Nanobody variants against a bacterial ABM domain-containing protein

The target is an ABM domain-containing protein from bacteria: MKPITMIVINWVKPGCEVEYRRWAEPVLDAMRHEPTFISTILHQDDEDSTRFMLYETWADRNDFFDIQMKKSYRLEYERILPGLLRAPREITFFEALRADFNFYT

The starting nanobody, numbered sequentially along its chain, is: EVQLVESGGGVVQPGRSLRLSCAASGFTLSRYYMHWVRQAPGKGLEWIGNILLFSDLDYNPSLKSLVTISRDDSTNTLYLQMNSLRAEDTAIYYCARAAGQRRDVSDRYSGSWGKGTLVTVSS

A model of the two together, with the target as the first chain:
């Protein structure tokens, strides 16, 4: 089992920021229950409110490419997303070498 | 070993259509930004477009109406469909895997390249 980390940049059209989150967040809500899910952080760029970034990690890269990308709860989001973007989304993959988290409790 | 092999080039009459293929081995091409790039005689490189995960497509705006990029994951093959070919479309056509798995301009022209396939549009 080999983990995979990705940075996903969504270049949202001006005025579509709220609609983007409305479509994206139900997908995030669903995927966090998958057995191989590790983490997701949704970011908004400090200097460009239309630019969103997902920092996302899964436990098994083959499961991610072969199974997670094909989940039915992604289908409508994937159909709608291009219409919300001013450029195709950008995805860059990384190997995690170290992860340190501090959780507020 | 990463290999990219273009095919489908040749001499074609103006107005015709042509589909180029790029067979990939040594990696799963759907996991990378894959690009088509061409170079006409005596000119610099011209980016045609790319494809990535979920079949996300981005095209050079000047070529968008003339080309279609697609992928067959079961054969690990990338395609370039070109329509209404003109003499100015004569070029060597390359497929390329982005070095940094990013789509920005600095990464388009670095990384693994095929040897290219020549398309000559000639009456």

All structures and binding outcomes here are computed, and none has been measured.

1. The first mutant puts threonine in place of Leu53 in the nanobody's CDR2, and predicted binding goes down. Leucine rests against a hydrophobic patch formed by the target's Phe64, Phe65, Met69 and Ile91, whereas the mutant cannot be placed reliably. Threonine is probably too short and polar for that surface.

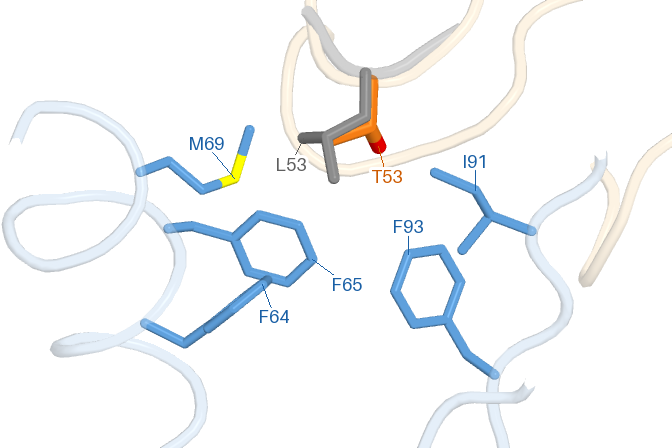
Threonine (orange) in place of Leu53 (gray), with target residues Phe64, Phe65, Met69 and Ile91 in blue. Dashes in these pictures mark polar contacts in a single prediction; the discussion ignores those that don't recur across predictions.

2. I'd call glycine in place of Asp58, also in CDR2, a loss for predicted binding. Aspartate lies against the target's Pro88, and with glycine no dependable binding mode emerges. Removing the side chain may both cost that contact and loosen the backbone.

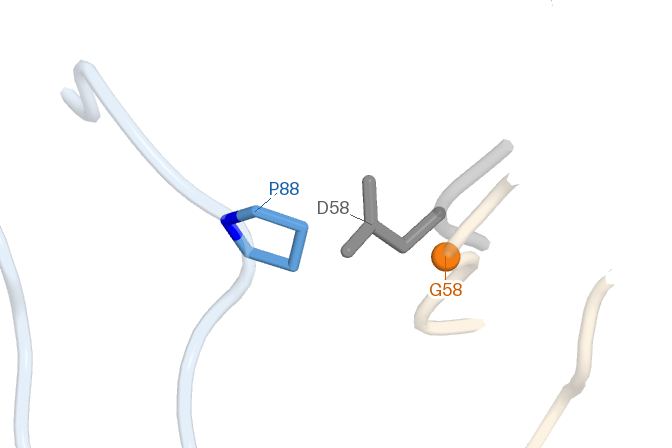
Glycine in place of Asp58, with target Pro88.

3. With asparagine in place of Arg103 in CDR3, modelled binding deteriorates. Arginine only grazes the target's Ala87, Pro88 and Glu90, and the mutant's position is uncertain, so the contacts explain little. A longer-range attraction to Glu90 could be involved.

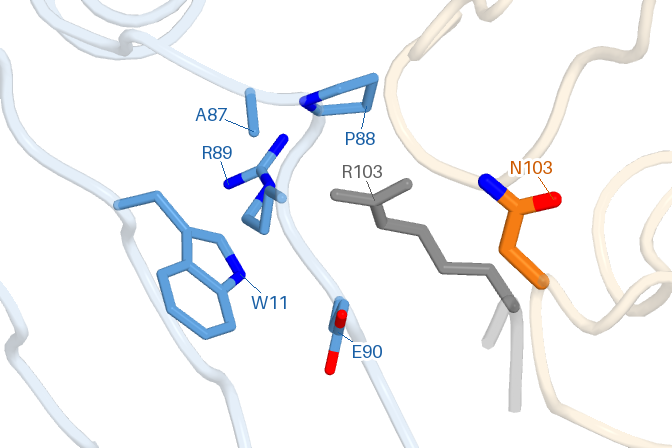
Asparagine in place of Arg103, with target Ala87, Pro88 and Glu90.

4. Tyrosine in place of Asp56 and isoleucine in place of Asp58, both in CDR2, send predicted binding downward. Asp56 forms a salt bridge with target Arg89, although it also sits near the like-charged target Glu78, while Asp58 meets target Pro88. The mutant has no convincing pose. Losing the bridge is a plausible cause, but the replacements cannot be separated.

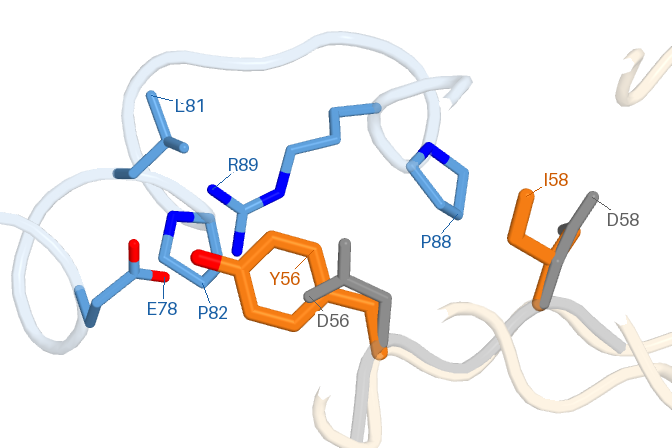
Tyrosine and isoleucine in place of Asp56 and Asp58, overlaid on the earlier pose, with target Glu78, Pro88 and Arg89.

5. I'd count tryptophan in place of Arg31, in CDR1, as a predicted loss. Arginine hydrogen-bonds to the target's Asn62 and leans on its Phe65, both in a helix. The tryptophan mutant finds no clear seat, perhaps because its large, rigid ring fits this partly polar site poorly.

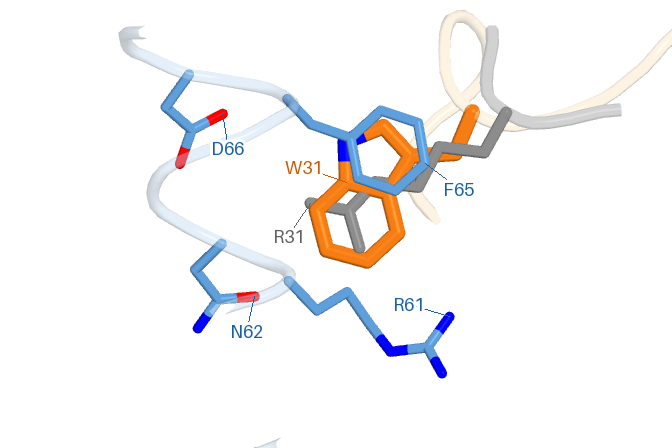
Tryptophan in place of Arg31, with target Arg61, Asn62, Phe65 and Asp66.

6. For lysine in place of Arg31, the takeaway is that computed binding deteriorates. The model cannot say with confidence whether the contacts with target Asn62 and Phe65 survive. Since lysine keeps the positive charge, charge alone seems insufficient here.

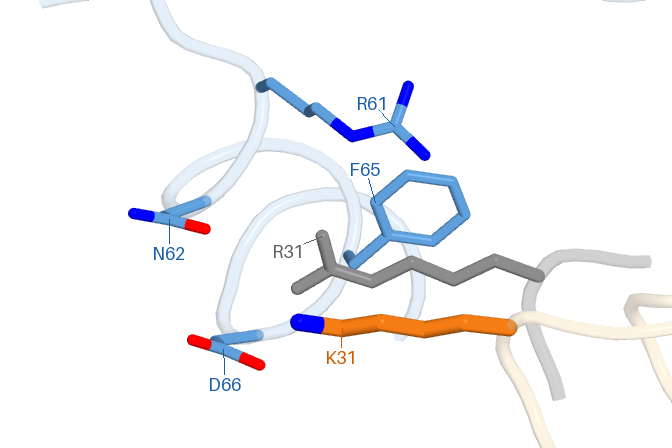
Lysine in place of Arg31, with target Arg61, Asn62, Phe65 and Asp66.

7. Histidine in place of Arg31 moves predicted binding upward, and this mutant becomes the working design. Like arginine, histidine touches target Asn62 and Phe65, but it now hydrogen-bonds to target Asp66 and makes a backbone hydrogen bond with target Arg61. A compact ring able to both pack and hydrogen-bond appears to suit this helix. The pose also shifts, which may contribute: the binder's Leu52 reaches target Phe93, and its Ser55 hydrogen-bonds to target Glu78 and Arg89. In exchange, its Leu53 leaves target Ile91, and its Phe54 leaves target Met69 and Arg89.

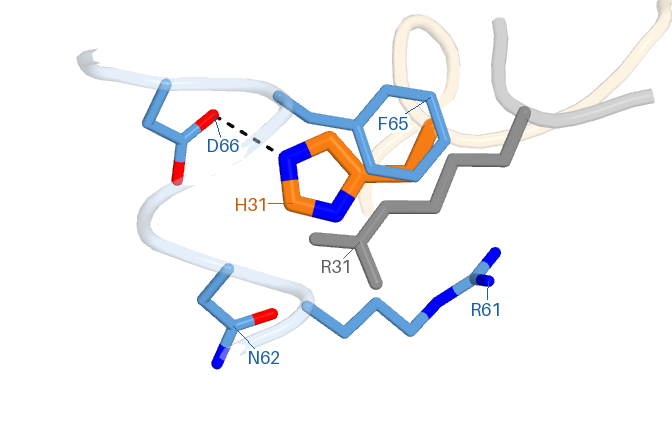
Histidine in place of Arg31, with target Arg61, Asn62, Phe65 and Asp66.

8. I'd call tyrosine in place of His31, together with aspartate in place of Tyr32, a heavy loss for predicted binding. In the working design's CDR1, His31 bonds to target Arg61 and Asp66, while Tyr32 just brushes Arg61. The mutant gives no trustworthy complex. Tyrosine may be too large for the histidine site, though the aspartate could share the blame.

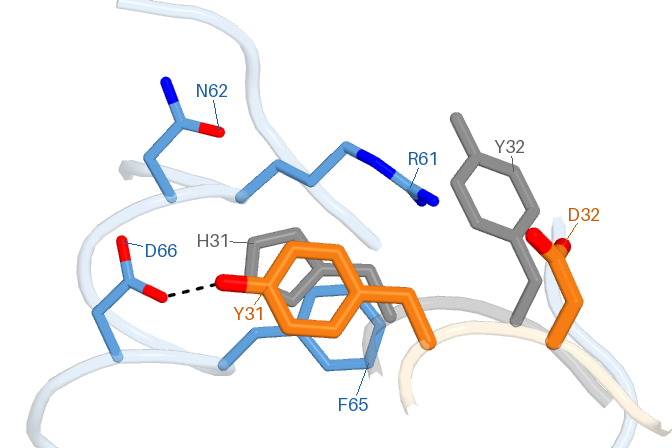
Tyrosine and aspartate in place of His31 and Tyr32, with target Arg61, Asn62, Phe65 and Asp66.

9. With phenylalanine in place of His31 and tyrosine in place of Asp56, modelled binding deteriorates sharply. The pose is unresolved, but chemistry suggests why: phenylalanine cannot supply histidine's hydrogen bond to target Asp66, and tyrosine cannot form a salt bridge with target Arg89. Either loss could matter.

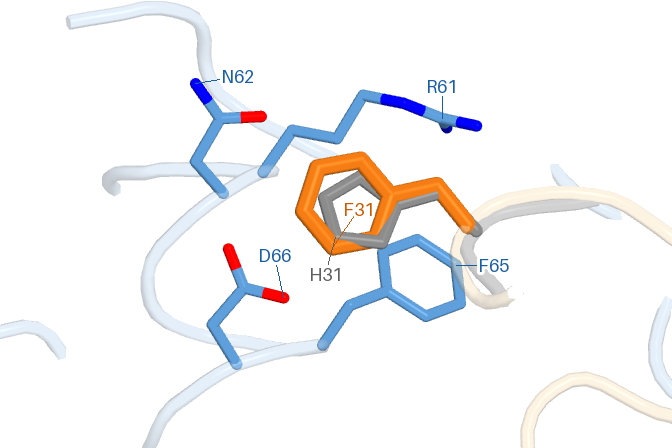
Phenylalanine in place of His31, overlaid on the earlier pose, with target Asn62, Phe65 and Asp66.

10. Threonine in place of His31 and proline in place of Asp58 take predicted binding steeply downward. The old contacts with the target's helix and its Pro88 give way to an uncertain placement. Threonine may fall short of target Asp66, and proline may strain the CDR2 backbone.

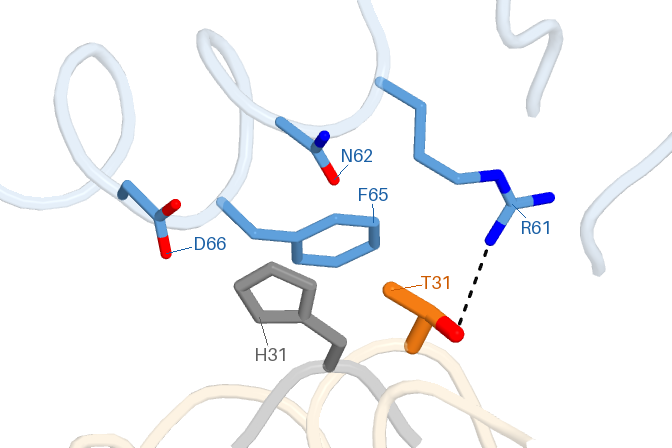
Threonine in place of His31, with target Arg61, Asn62, Phe65 and Asp66.

11. I'd rate alanine in place of His31, with serine in place of Arg102 in CDR3, a large predicted loss. No reliable arrangement emerges. Arg102 has no persistent target contact, so I suspect the removal of the histidine ring from target Phe65 and Asp66, although neither replacement is tested alone.

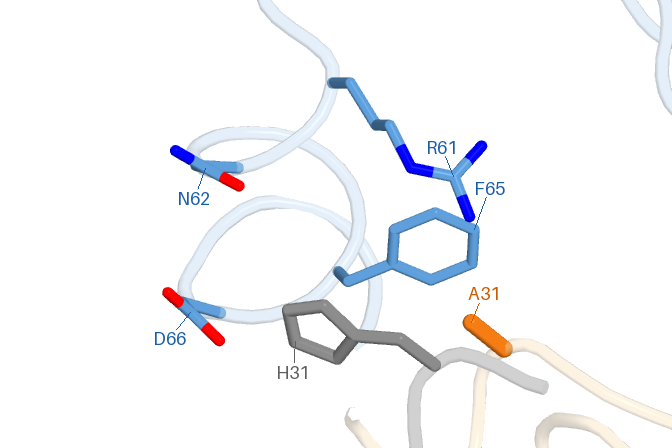
Alanine in place of His31, with target Arg61, Asn62, Phe65 and Asp66.

12. For leucine in place of His31 and glutamate in place of Leu53, the upshot is that computed binding deteriorates greatly. The mutant cannot be positioned with confidence. Leucine lacks histidine's polar atoms for bonding to target Asp66, and glutamate brings a charge to where Leu53 touches target Met69. Both are probably unfavorable.

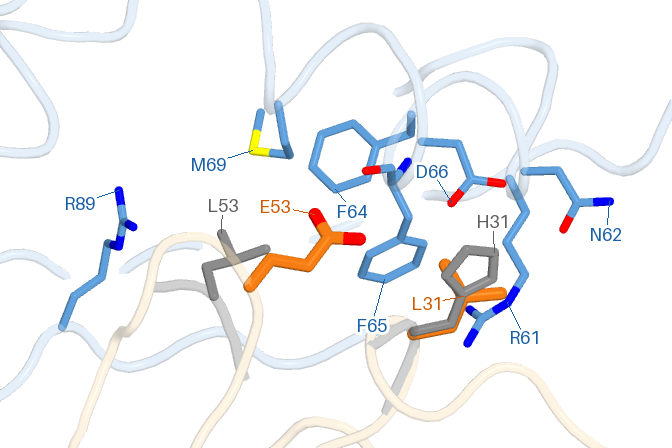
Leucine and glutamate in place of His31 and Leu53, overlaid on the earlier pose, with target Phe65, Asp66 and Met69.

13. Isoleucines in place of Leu52 in CDR2 and Ala98 in CDR3 move predicted binding up, and both join His31 in the working design. Leu52 lies against target Ile91 and Phe93, whereas Ile52 only skims target Phe65, and position 98 has no lasting target contact before or after. Elsewhere, the binder's Tyr32 settles onto target Arg61 and its Leu53 regains target Ile91, while its Ser55 loses the bonds to target Glu78 and Arg89. The benefit may be indirect, through the seating of the loops, and cannot be assigned to either replacement.

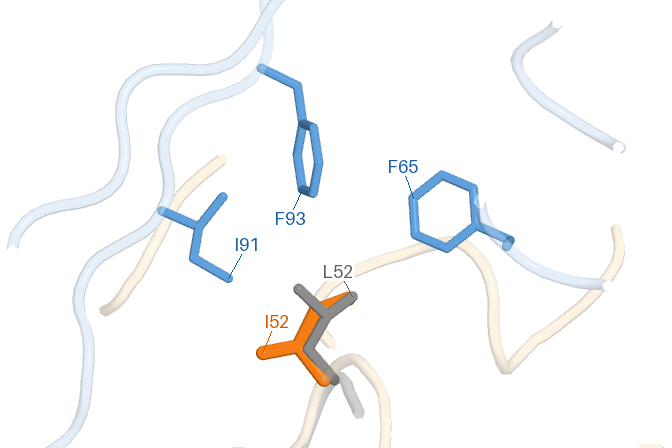
Isoleucine in place of Leu52, with target Phe65, Ile91 and Phe93.

14. I'd call isoleucine in place of Phe54, in CDR2, a winner for predicted binding, and it is carried forward. By now phenylalanine has no stable partner on the target. Isoleucine nestles against target Met69 and Lys70, and the binder's His31 gains packing against target Asp66. The smaller, branched side chain probably fits better against methionine and the aliphatic stem of lysine.

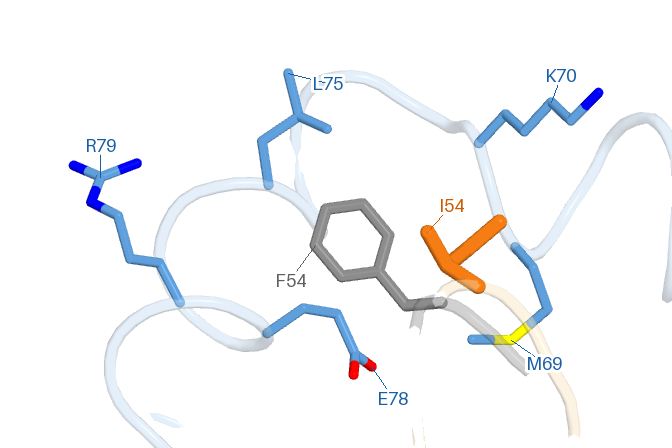
Isoleucine in place of Phe54, with target Met69, Lys70 and Glu78.

15. With isoleucine in place of Leu57 in CDR2, modelled binding holds steady. Leucine scarcely reaches target Pro88, and isoleucine makes no consistent contact, as one might expect of a peripheral position. The working design keeps leucine.

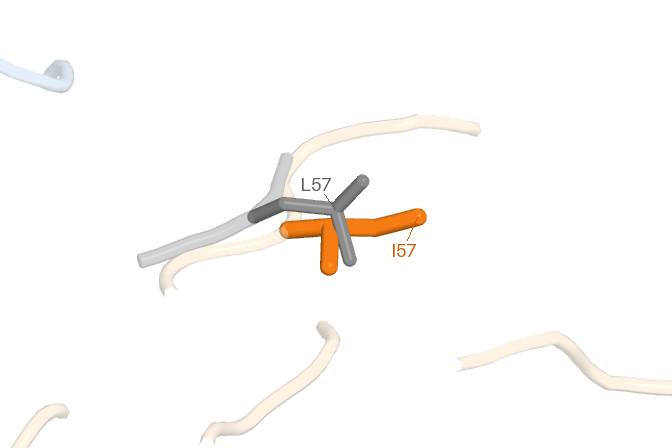
Isoleucine in place of Leu57, with no target residue near enough to draw.

16. Tyrosine in place of Leu53 turns predicted binding downward. It keeps leucine's contacts with target Phe64, Met69 and Ile91 but trades target Phe65 for Arg89. The binder's Ile54 exchanges target Lys70 for Glu78, and its His31 loses packing against target Asp66. The larger ring seems to disturb the fit of other residues.

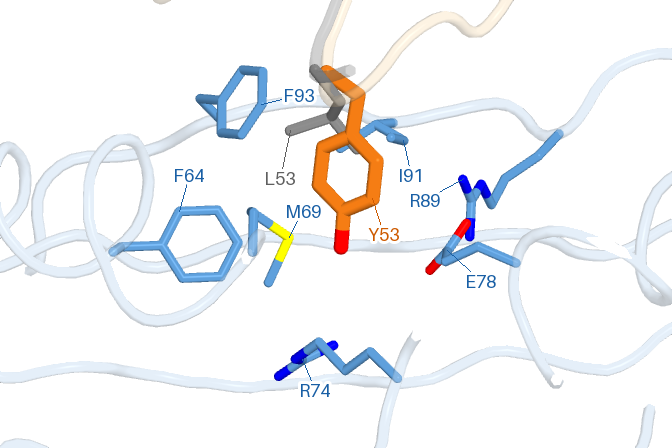
Tyrosine in place of Leu53, with target Phe64, Met69, Arg89 and Ile91.

17. I'd judge glutamate in place of Tyr32, with leucine in place of Asp56, a major loss for predicted binding. Glu32 swaps tyrosine's packing against target Arg61 for a salt bridge. Leu56 lies against target Arg89 and Ile91, giving up the bridge to Arg89 but also removing the like charge near target Glu78. These contacts look reasonable and do not readily explain so large a drop, although the binder's His31 again loses packing against target Asp66.

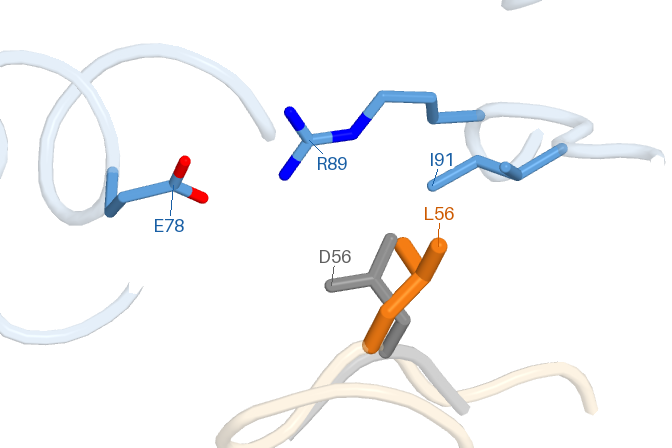
Leucine in place of Asp56, with target Glu78, Arg89 and Ile91.

18. For valine in place of Leu53, the takeaway is that computed binding deteriorates. Valine retains target Phe65 and Ile91 but misses Phe64 and Met69, and the binder's Ile54 loses target Lys70. Hydrophobicity is apparently not enough without leucine's reach.

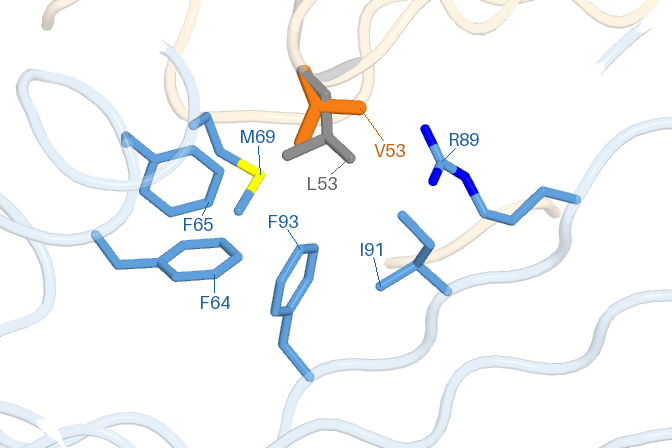
Valine in place of Leu53, with target Phe64, Phe65, Met69 and Ile91.

The best design is mutant 14, carrying His31, Ile52, Ile54 and Ile98. It is predicted to bind far better than the start, with moderate confidence in the modelled interface. Its sequence is: EVQLVESGGGVVQPGRSLRLSCAASGFTLSHYYMHWVRQAPGKGLEWIGNIILISDLDYNPSLKSLVTISRDDSTNTLYLQMNSLRAEDTAIYYCARIAGQRRDVSDRYSGSWGKGTLVTVSS

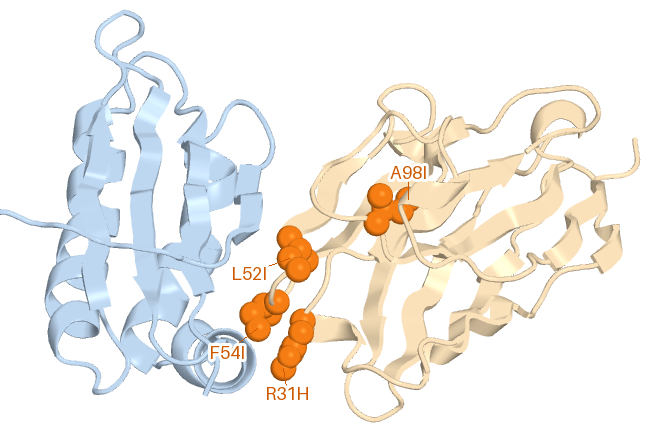
The whole final complex, with the target pale blue, the nanobody pale orange and the side chains that differ from the start as orange spheres.

The predictions favor a binder that matches the target's helical surface closely in size and polarity. At binder position 31 they prefer histidine, which in the final model hydrogen-bonds to target Arg61, Asn62 and Asp66 while resting on Phe65. At 53 they prefer leucine, spanning target Phe64, Phe65, Met69 and Ile91, and at 54 a branched aliphatic side chain against target Met69 and Lys70. Isoleucines at 52 and 98 are supported only as a pair, with Ile52 meeting target Phe93 in the final model.

Around this core, the binder's Tyr32 lies on target Arg61, and its Tyr33 bonds to the backbone of target Ile91 while packing against Ile91 and Phe93. Its Asp56 pairs with target Arg89, its Asp58 touches target Pro88, and its Gln101 bonds to the backbone of target Arg89 and rests on Glu90. Tyr33 and Gln101 are never varied, and Tyr32 and Asp56 only in double mutants, so their individual importance is less certain.

The predictions disfavor shorter, bulkier or polar side chains at binder position 53, replacing histidine at 31, glycine at 58 and asparagine at 103. They also caution against trusting a new salt bridge or hydrophobic contact when it comes at the expense of existing interactions.